Q: Which surface of the target does the binder cover?

A: Mainly a set of strands and their flanking loops on a SWIM zinc finger family protein from Lactiplantibacillus plantarum. The binder is a nanobody. All structures and outcomes here come from computational prediction, with nothing measured in a lab.

Q: These are the sequences, numbered sequentially along each chain.

Target: MDWEDYFPTAIAERGYDYYLQGYVTDLKRTKTQITAMVTGTQDYGVVIDLANGDFHGGACECPYANSHPYCKHMAAVLCQATAADKPASPGLFECGVGP

Starting nanobody: QVQLQESGGGLVQAGGSLRLSCAASGTTFIPFYDGWYRQAPGKERELVAGIFSNGRIYYADSVKSRFTISRDNAKNTVYLQMNSLKPEDTAVYYCAAIYRDYEFEDYWGQGTQVTVSS

Folding the sequences together gives this model.
């Protein structure tokens, strides 16, 4: 799933940092959605919508998402979800820095 | 067993309004998230509006300022007020709910048809 092009580079990089710090918990993936909690000053819920297994937008509880379509919490969830999608490739997936 | 039931769909002239309701039964829990989605023929389902249990709200750009999502926790019901309707809003509208209390399982209604004639 390719999602990084939807995000401003700085937002994706902050999301990658959150993923590396282990702030994404309770990740669940269904046919239609990915949900998770992201630790910050408060715990924020994230919902990622999927279309045919591909990123198709989402929403987040954080204040930044009130005025922006994509936030670092969504990027963090996508980093963790796509890291799980790459077990057949032994390389490190580096969200936020591009392929 | 959580069940979601949409109502309020129908045929309306362009520029008109509709109010959709989605009532949840089979639970006393308030969902972590409610979303309204729509799917037009030949297109993929898309998020229209979402509301989180902390009151945070999301709108797709295509409906911002025209649609309003709200939730009545006492009635366990989420609403979508749709104003200034356009033919492009024609779709089946689905509600979805995600419950932290049910390990973030998602539940979906069966959908209600909204048709906007020009």
């Amino acid at each position: 799933m390719d999602w990084e092009d939807y995000f401003p580079t700085a937002i994706a990089e902050r999301g990658y940092d959150y993923y590396l710090q282990g702030y994404v918990t309770d990740l669940k993936r269904t046919k239609t959605q990915i949900t998770a909690m992201v630790t910050g000053t408060q715990d924020y819920g994230v919902v990622i919508d999927l279309a045919n297994g591909d990123f198709h937008g989402g929403a987040c509880e954080c204040p930044y998402a009130n005025s922006h379509p994509y936030c670092k919490h969504m990027a963090a969830v996508l980093c963790q979800a796509t890291a799980a999608d790459k077990p057949a490739s032994p390389g490190l997936f580096e969200c936020g820095v591009g392929p | 067993q959580v069940q979601l039931q949409e109502s309020g769909g129908g045929l309306v002239q362009a520029g008109g309004s509709l109010r959709l309701s989605c009532a949840a039964s089979g639970t006393t829990f308030i969902p972590f998230y409610d979303g309204w989605y729509r799917q037009a023929p030949g297109k993929e389902r898309e998020l229209v509006a979402g509301i989180f249990s902390n009151g945070r709200i999301y709108y797709a750009d295509s409906v911002k300022s025209r649609f309003t999502i709200s939730r009545d926790n006492a009635k366990n019901t989420v609403y979508l007020q749709m104003n200034s309707l356009k033919p492009e809003d024609t779709a089946v509208y689905y509600c979805a709910a995600i419950y932290r209390d049910y390990e973030f399982e998602d539940y979906w209604g069966q959908g209600t048809q909204v048709t906007v004639s020009s």

How do they meet?

A: The target's strands present nonpolar side chains, including Met37, Val47 and Ala59. One edge carries its Lys28, Thr30 and Thr32, near the binder's CDR3 loop; another carries its Glu61, near CDR2. Every change is to the binder, and each design is compared with the parent sequence, the best so far.

Q: What do R56W and D106A do?

A: They are predicted to destabilize the complex. In CDR2, Arg56 hydrogen-bonds to the backbone of target Glu61, while in CDR3, Asp106 bonds to target Thr30 and Thr32. Losing these polar links may matter, but the design cannot be placed reliably on the target.

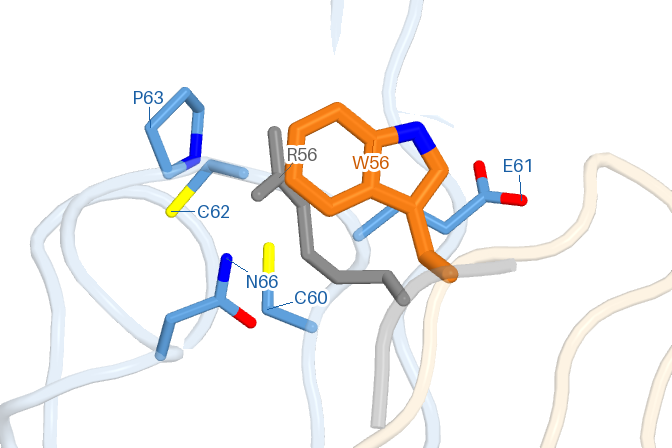
R56W near target Glu61 and Pro63, with the old side chain gray, the new one orange and target residues blue. Each close-up shows one of several predicted models, with close polar atoms joined by dashes; the text goes by what most predictions agree on, which may be fewer bonds.

Q: And F32M with I98V?

A: Predicted affinity is essentially unchanged. In CDR1, Phe32 rests against target Gly45, which methionine only grazes. In CDR3, valine keeps Ile98's contact with target Thr35 but no longer reaches Val47. These nonpolar swaps seem tolerated, and the parent sequence stays.

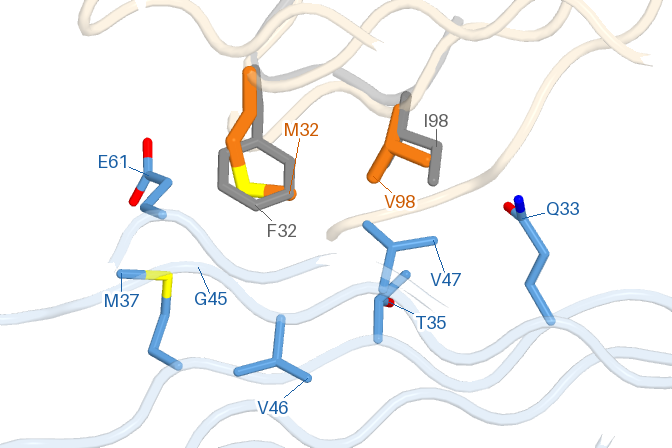
F32M and I98V with target Thr35, Met37, Gly45 and Val47.

Q: How about N54R with D106T?

A: Predicted affinity rises sharply. Asn54 in CDR2 merely touches target Glu61, whereas the longer, positive arginine forms a salt bridge with it and hydrogen-bonds to the backbone of target Asp43. Thr106 trades aspartate's bonds to target Thr30 and Thr32 for one to Gln33. The charge pairing is a plausible reason, though either change could contribute. Both enter the parent sequence.

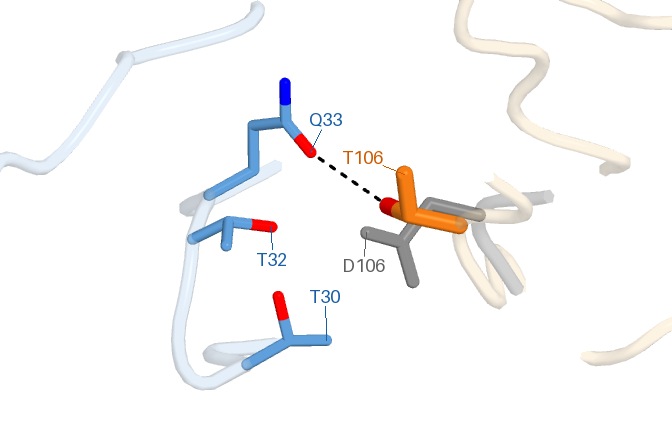
D106T beside target Thr30, Thr32 and Gln33.

Q: What happens with F104P?

A: The predicted effect is positive, and the change is kept. Phe104 in CDR3 lies against target Lys28, while proline makes no consistent contact. However, binder Arg100 gains hydrogen bonds to target Thr35 and the Asp26 backbone. Proline restricts the backbone, so it may shape the loop in a way that helps Arg100.

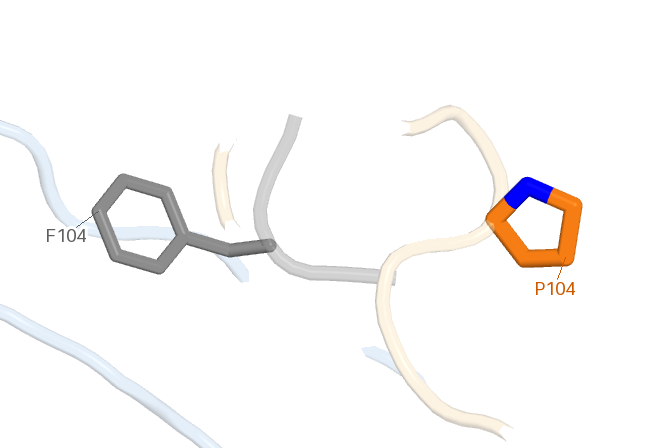
F104P, with the old binder laid onto the new pose and no target residue close enough to draw.

Q: What about F52I?

A: This is expected to be a much weaker binder. Phe52 in CDR2 spreads over target Gly45, Val47, Ala59, Cys60 and Glu61. With isoleucine, no dependable binding position emerges. A branched side chain probably cannot cover that patch as a flat ring does.

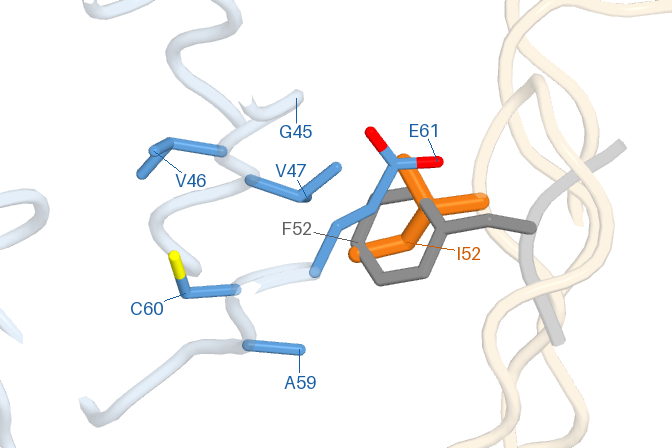
F52I with target Gly45, Val47, Ala59 and Glu61.

Q: And F32Y with E105Y?

A: Predicted affinity falls steeply. Phe32 now touches target Met37, Gly45 and Val47, but tyrosine retains only Met37, perhaps because its hydroxyl fits poorly there. In CDR3, Glu105 brushes target Thr30, and its replacement finds no lasting partner. Either change could be responsible.

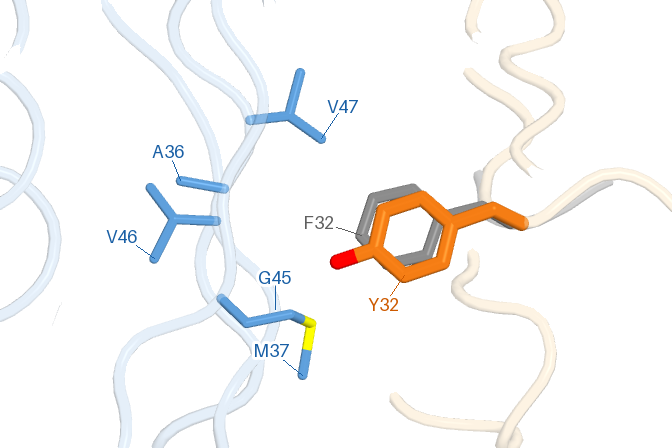
F32Y with target Met37, Gly45 and Val47.

Q: What follows from R54Y with E105R?

A: The pair is predicted to destabilize the complex greatly. Tyrosine cannot reproduce Arg54's salt bridge with target Glu61, and Arg105 replaces a glutamate that has little contact. The design's placement is too uncertain to establish the cause.

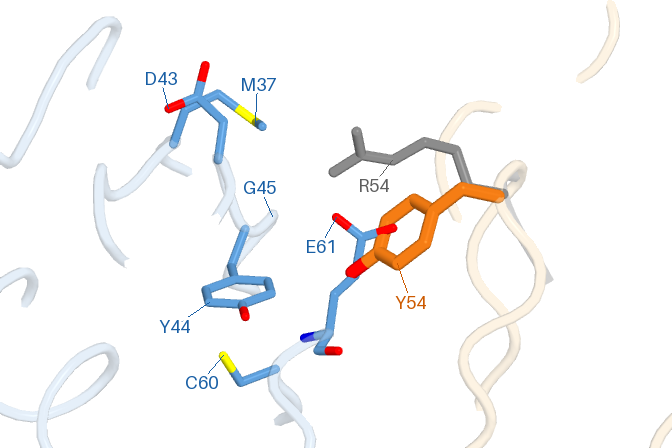
R54Y near target Asp43 and Glu61, with the variant laid onto the earlier design's pose.

Q: How do I57A and Y58W fare?

A: Predicted affinity increases, and both join the parent sequence. Binder position 57 only skims target Asn66 with either side chain. Tyr58 touches target Ala59, while the larger tryptophan also reaches Ala65 in a helix, and binder Phe52 gains target Val46. Broader nonpolar coverage may explain the gain, though neither change is seen alone.

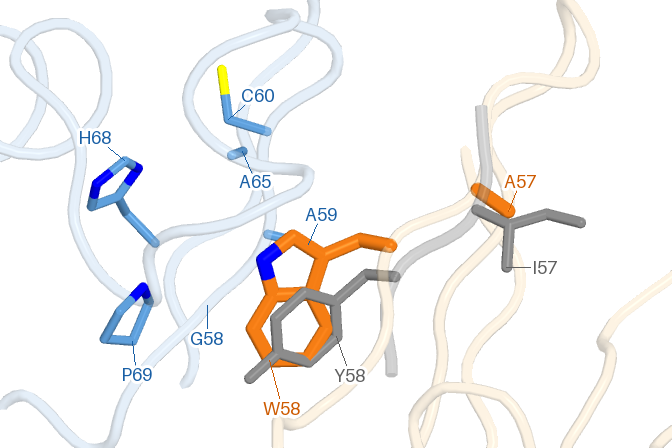
Y58W and I57A with target Ala59, Ala65 and His68.

Q: What about R100D with T106N?

A: The predicted effect is strongly negative. Arg100 forms a salt bridge with target Asp26, hydrogen-bonds to Thr35 and lies along Lys28, despite their like charges. Aspartate is shorter and oppositely charged, and keeps only a faint contact with Lys28. Asn106 retains threonine's bonds to target Thr30 and Gln33 and adds Thr32, so the lost arginine is the likelier cause.

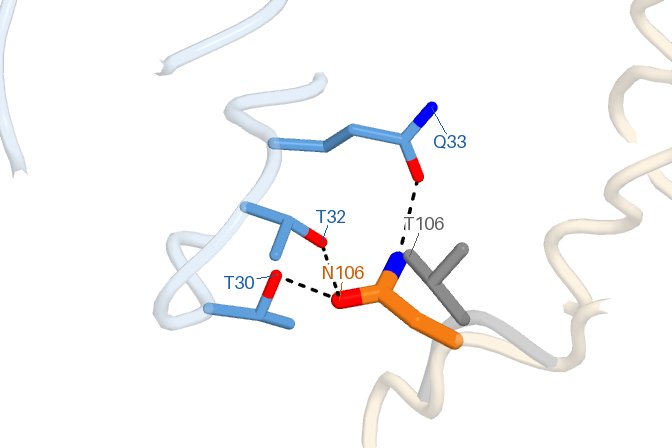
T106N beside target Thr30, Thr32 and Gln33.

Q: And E105Y alone?

A: Predicted affinity decreases. Where glutamate scarcely meets target Thr30, tyrosine rests against both Thr30 and Lys28. Elsewhere, though, binder Phe32 loses target Val47 and binder Tyr33 loses Ala59. The added contact at the edge may come at the expense of the central fit.

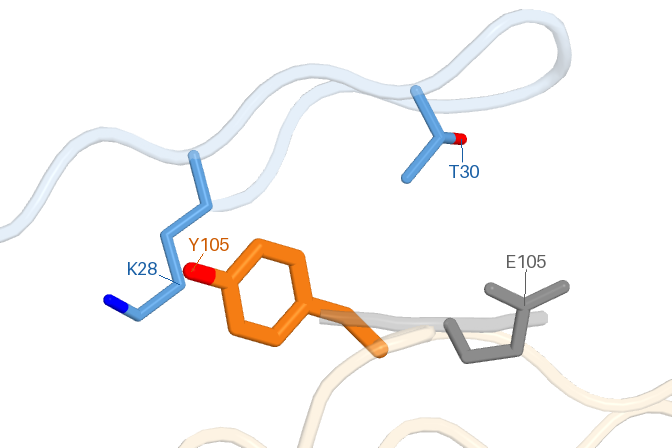
E105Y with target Lys28 and Thr30.

Q: What does F32V do?

A: It is predicted to destabilize the complex substantially. Phe32 covers target Thr35, Met37 and Val47, and valine holds none of them. Since the longer methionine is tolerated alongside I98V in an earlier design, this position may need nonpolar reach more than a ring.

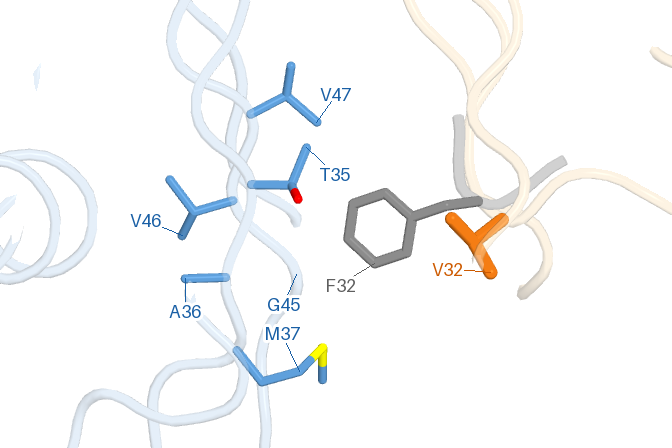
F32V with target Thr35, Met37 and Val47.

Q: And F52D?

A: Predicted affinity falls a long way. Of the patch under Phe52, aspartate only grazes target Ala59, and the binder adopts a different pose. A short, negative side chain is probably ill suited to a largely nonpolar surface beside target Glu61.

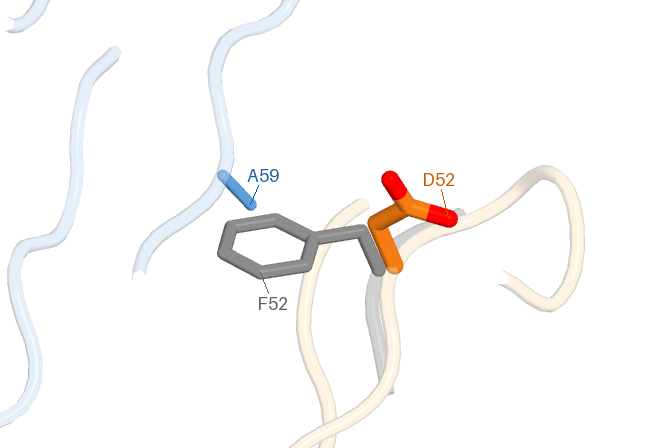
F52D near target Ala59, with the old binder laid onto the new pose.

Q: What comes of Y33A with I98R?

A: A far weaker binder is expected. Tyr33 in CDR1 covers target Val47 and Ala59, which alanine cannot reach. Arg98 hydrogen-bonds to target Gln33 but gives up isoleucine's contacts with Thr35 and Val47. Binder Phe32 also loses Val47, so exposing that hydrophobic residue is a likely cost of the pair.

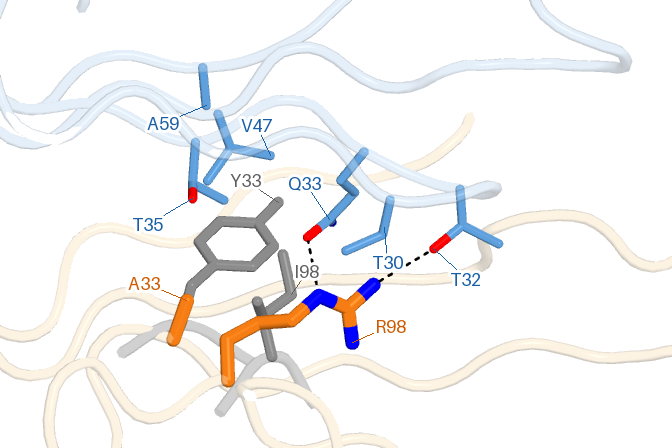
I98R and Y33A with target Gln33, Thr35, Val47 and Ala59.

Q: What about T106N alone?

A: The predicted effect is negative. Asparagine keeps threonine's hydrogen bonds to target Thr30 and Gln33, so the local contacts do not explain it. Farther away, binder Phe32, Tyr33 and Arg100 each lose some packing. The decline is smaller than with R100D included, suggesting that Arg100 matters in its own right.

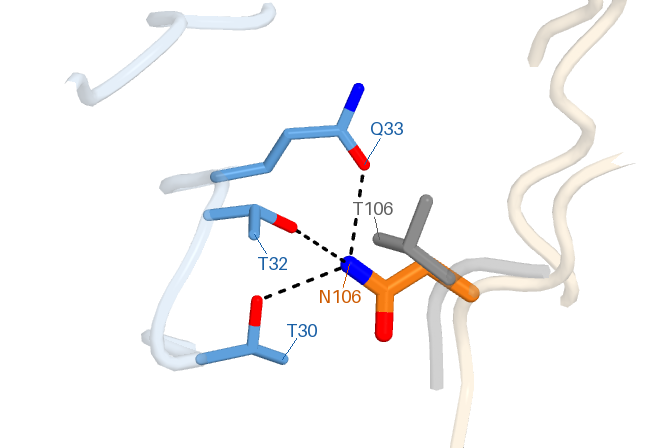
T106N with target Thr30, Thr32 and Gln33.

Q: And R54N with T106A?

A: Predicted affinity decreases greatly. Asn54 hydrogen-bonds to target Glu61 but lacks arginine's salt bridge and its bond to the Asp43 backbone. Ala106 has no hydroxyl to bond with target Thr30 or Gln33. Both edges lose polar links, and their shares cannot be separated.

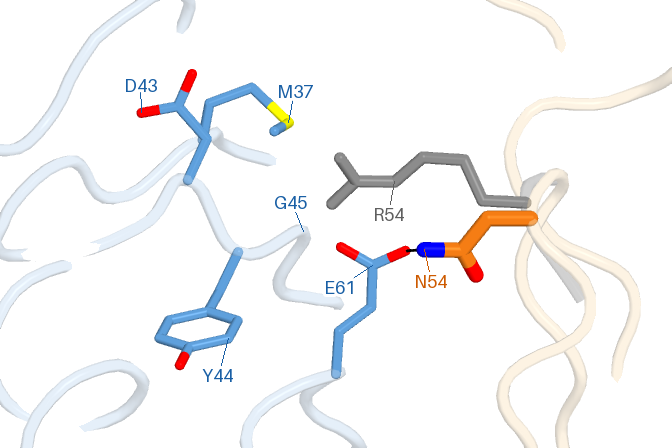
R54N near target Asp43 and Glu61.

Q: How does F52V with P104E turn out?

A: Predicted affinity drops sharply. Valine replaces the broad Phe52 ring, and glutamate replaces a proline that now touches target Lys28. The modelled arrangement is too uncertain to show new contacts, but the outcome resembles the other substitutions of Phe52.

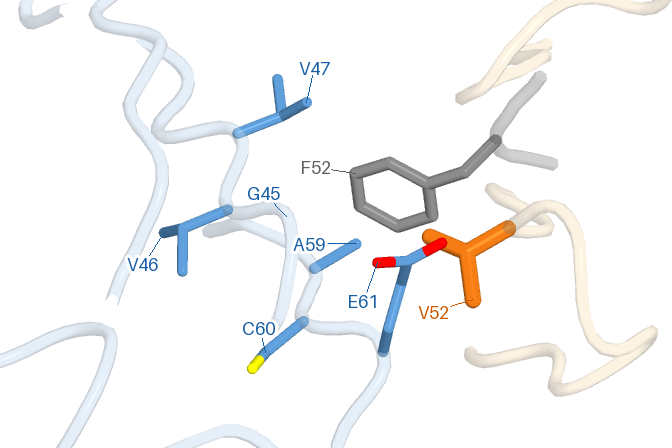
F52V with target Gly45, Val47, Ala59 and Glu61.

Q: What about F52L with I98S?

A: Together they are predicted to destabilize the complex severely. Leucine keeps much of Phe52's patch but misses target Gly45 and Val46. The small, polar serine loses Ile98's hold on target Gln33, Thr35 and Val47, and the pose shifts. Thinner coverage of the strands, from either change, probably accounts for it.

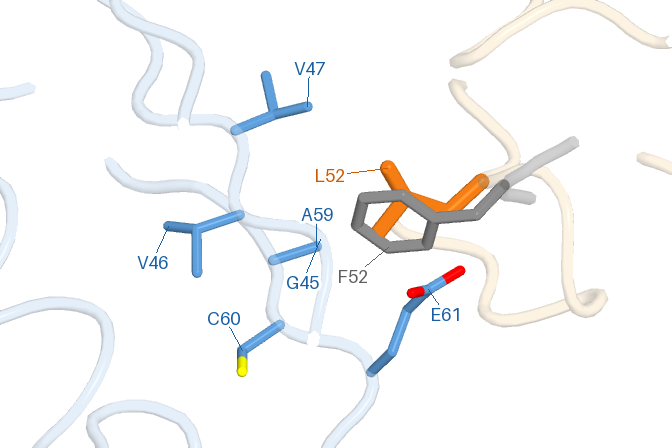
F52L with target Gly45, Val46, Val47 and Ala59.

Q: And I98L with P104T?

A: The predicted effect is neutral, so the parent sequence stays. Leucine loses isoleucine's contact with target Gln33 but preserves Thr35 and Val47, while threonine touches target Lys28 as proline does. Proline therefore seems not to be essential.

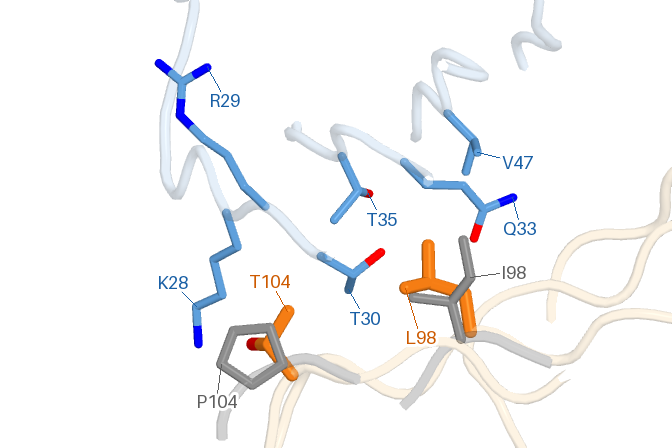
I98L and P104T with target Lys28, Thr35 and Val47.

Q: Which design is best overall?

A: The one carrying N54R, I57A, Y58W, F104P and D106T. Its interface is predicted with confidence, and it is expected to be a much stronger binder than the start.

Final sequence: QVQLQESGGGLVQAGGSLRLSCAASGTTFIPFYDGWYRQAPGKERELVAGIFSRGRAWYADSVKSRFTISRDNAKNTVYLQMNSLKPEDTAVYYCAAIYRDYEPETYWGQGTQVTVSS

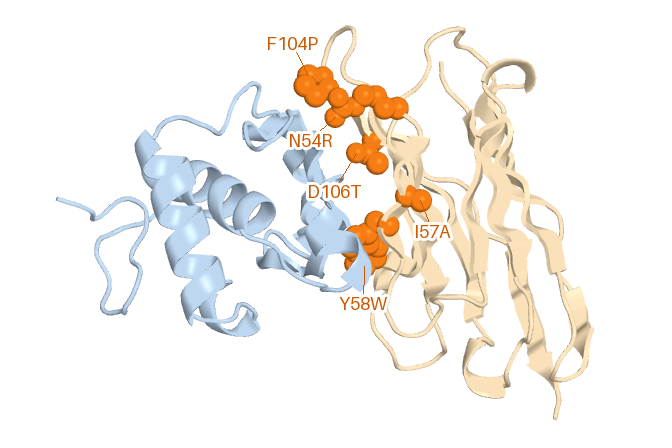
The final complex, with the target pale blue, the binder pale orange and side chains that differ from the start as orange spheres.

Q: What does this target want from a binder?

A: The predictions favor broad nonpolar coverage of its strands around Val47 and Ala59. On the binder, that means phenylalanine at 52, a long nonpolar side chain at 32 and an aliphatic one at 98, supported by Tyr33 and Trp58. At the edges, they favor binder Arg54 and Arg100, paired with target Glu61 and Asp26, along with Arg56 bonding to the Glu61 backbone and Thr106 bonding to Thr30 and Gln33. At binder position 104, proline does better than phenylalanine, and threonine appears tolerated.

They disfavor shrinking Phe52, valine at 32, tyrosine at 105, and designs that put polar residues at 98 or remove those arginines, although the evidence for the last two comes from paired changes. An extra contact at the rim is no reason to accept a looser fit over the strands.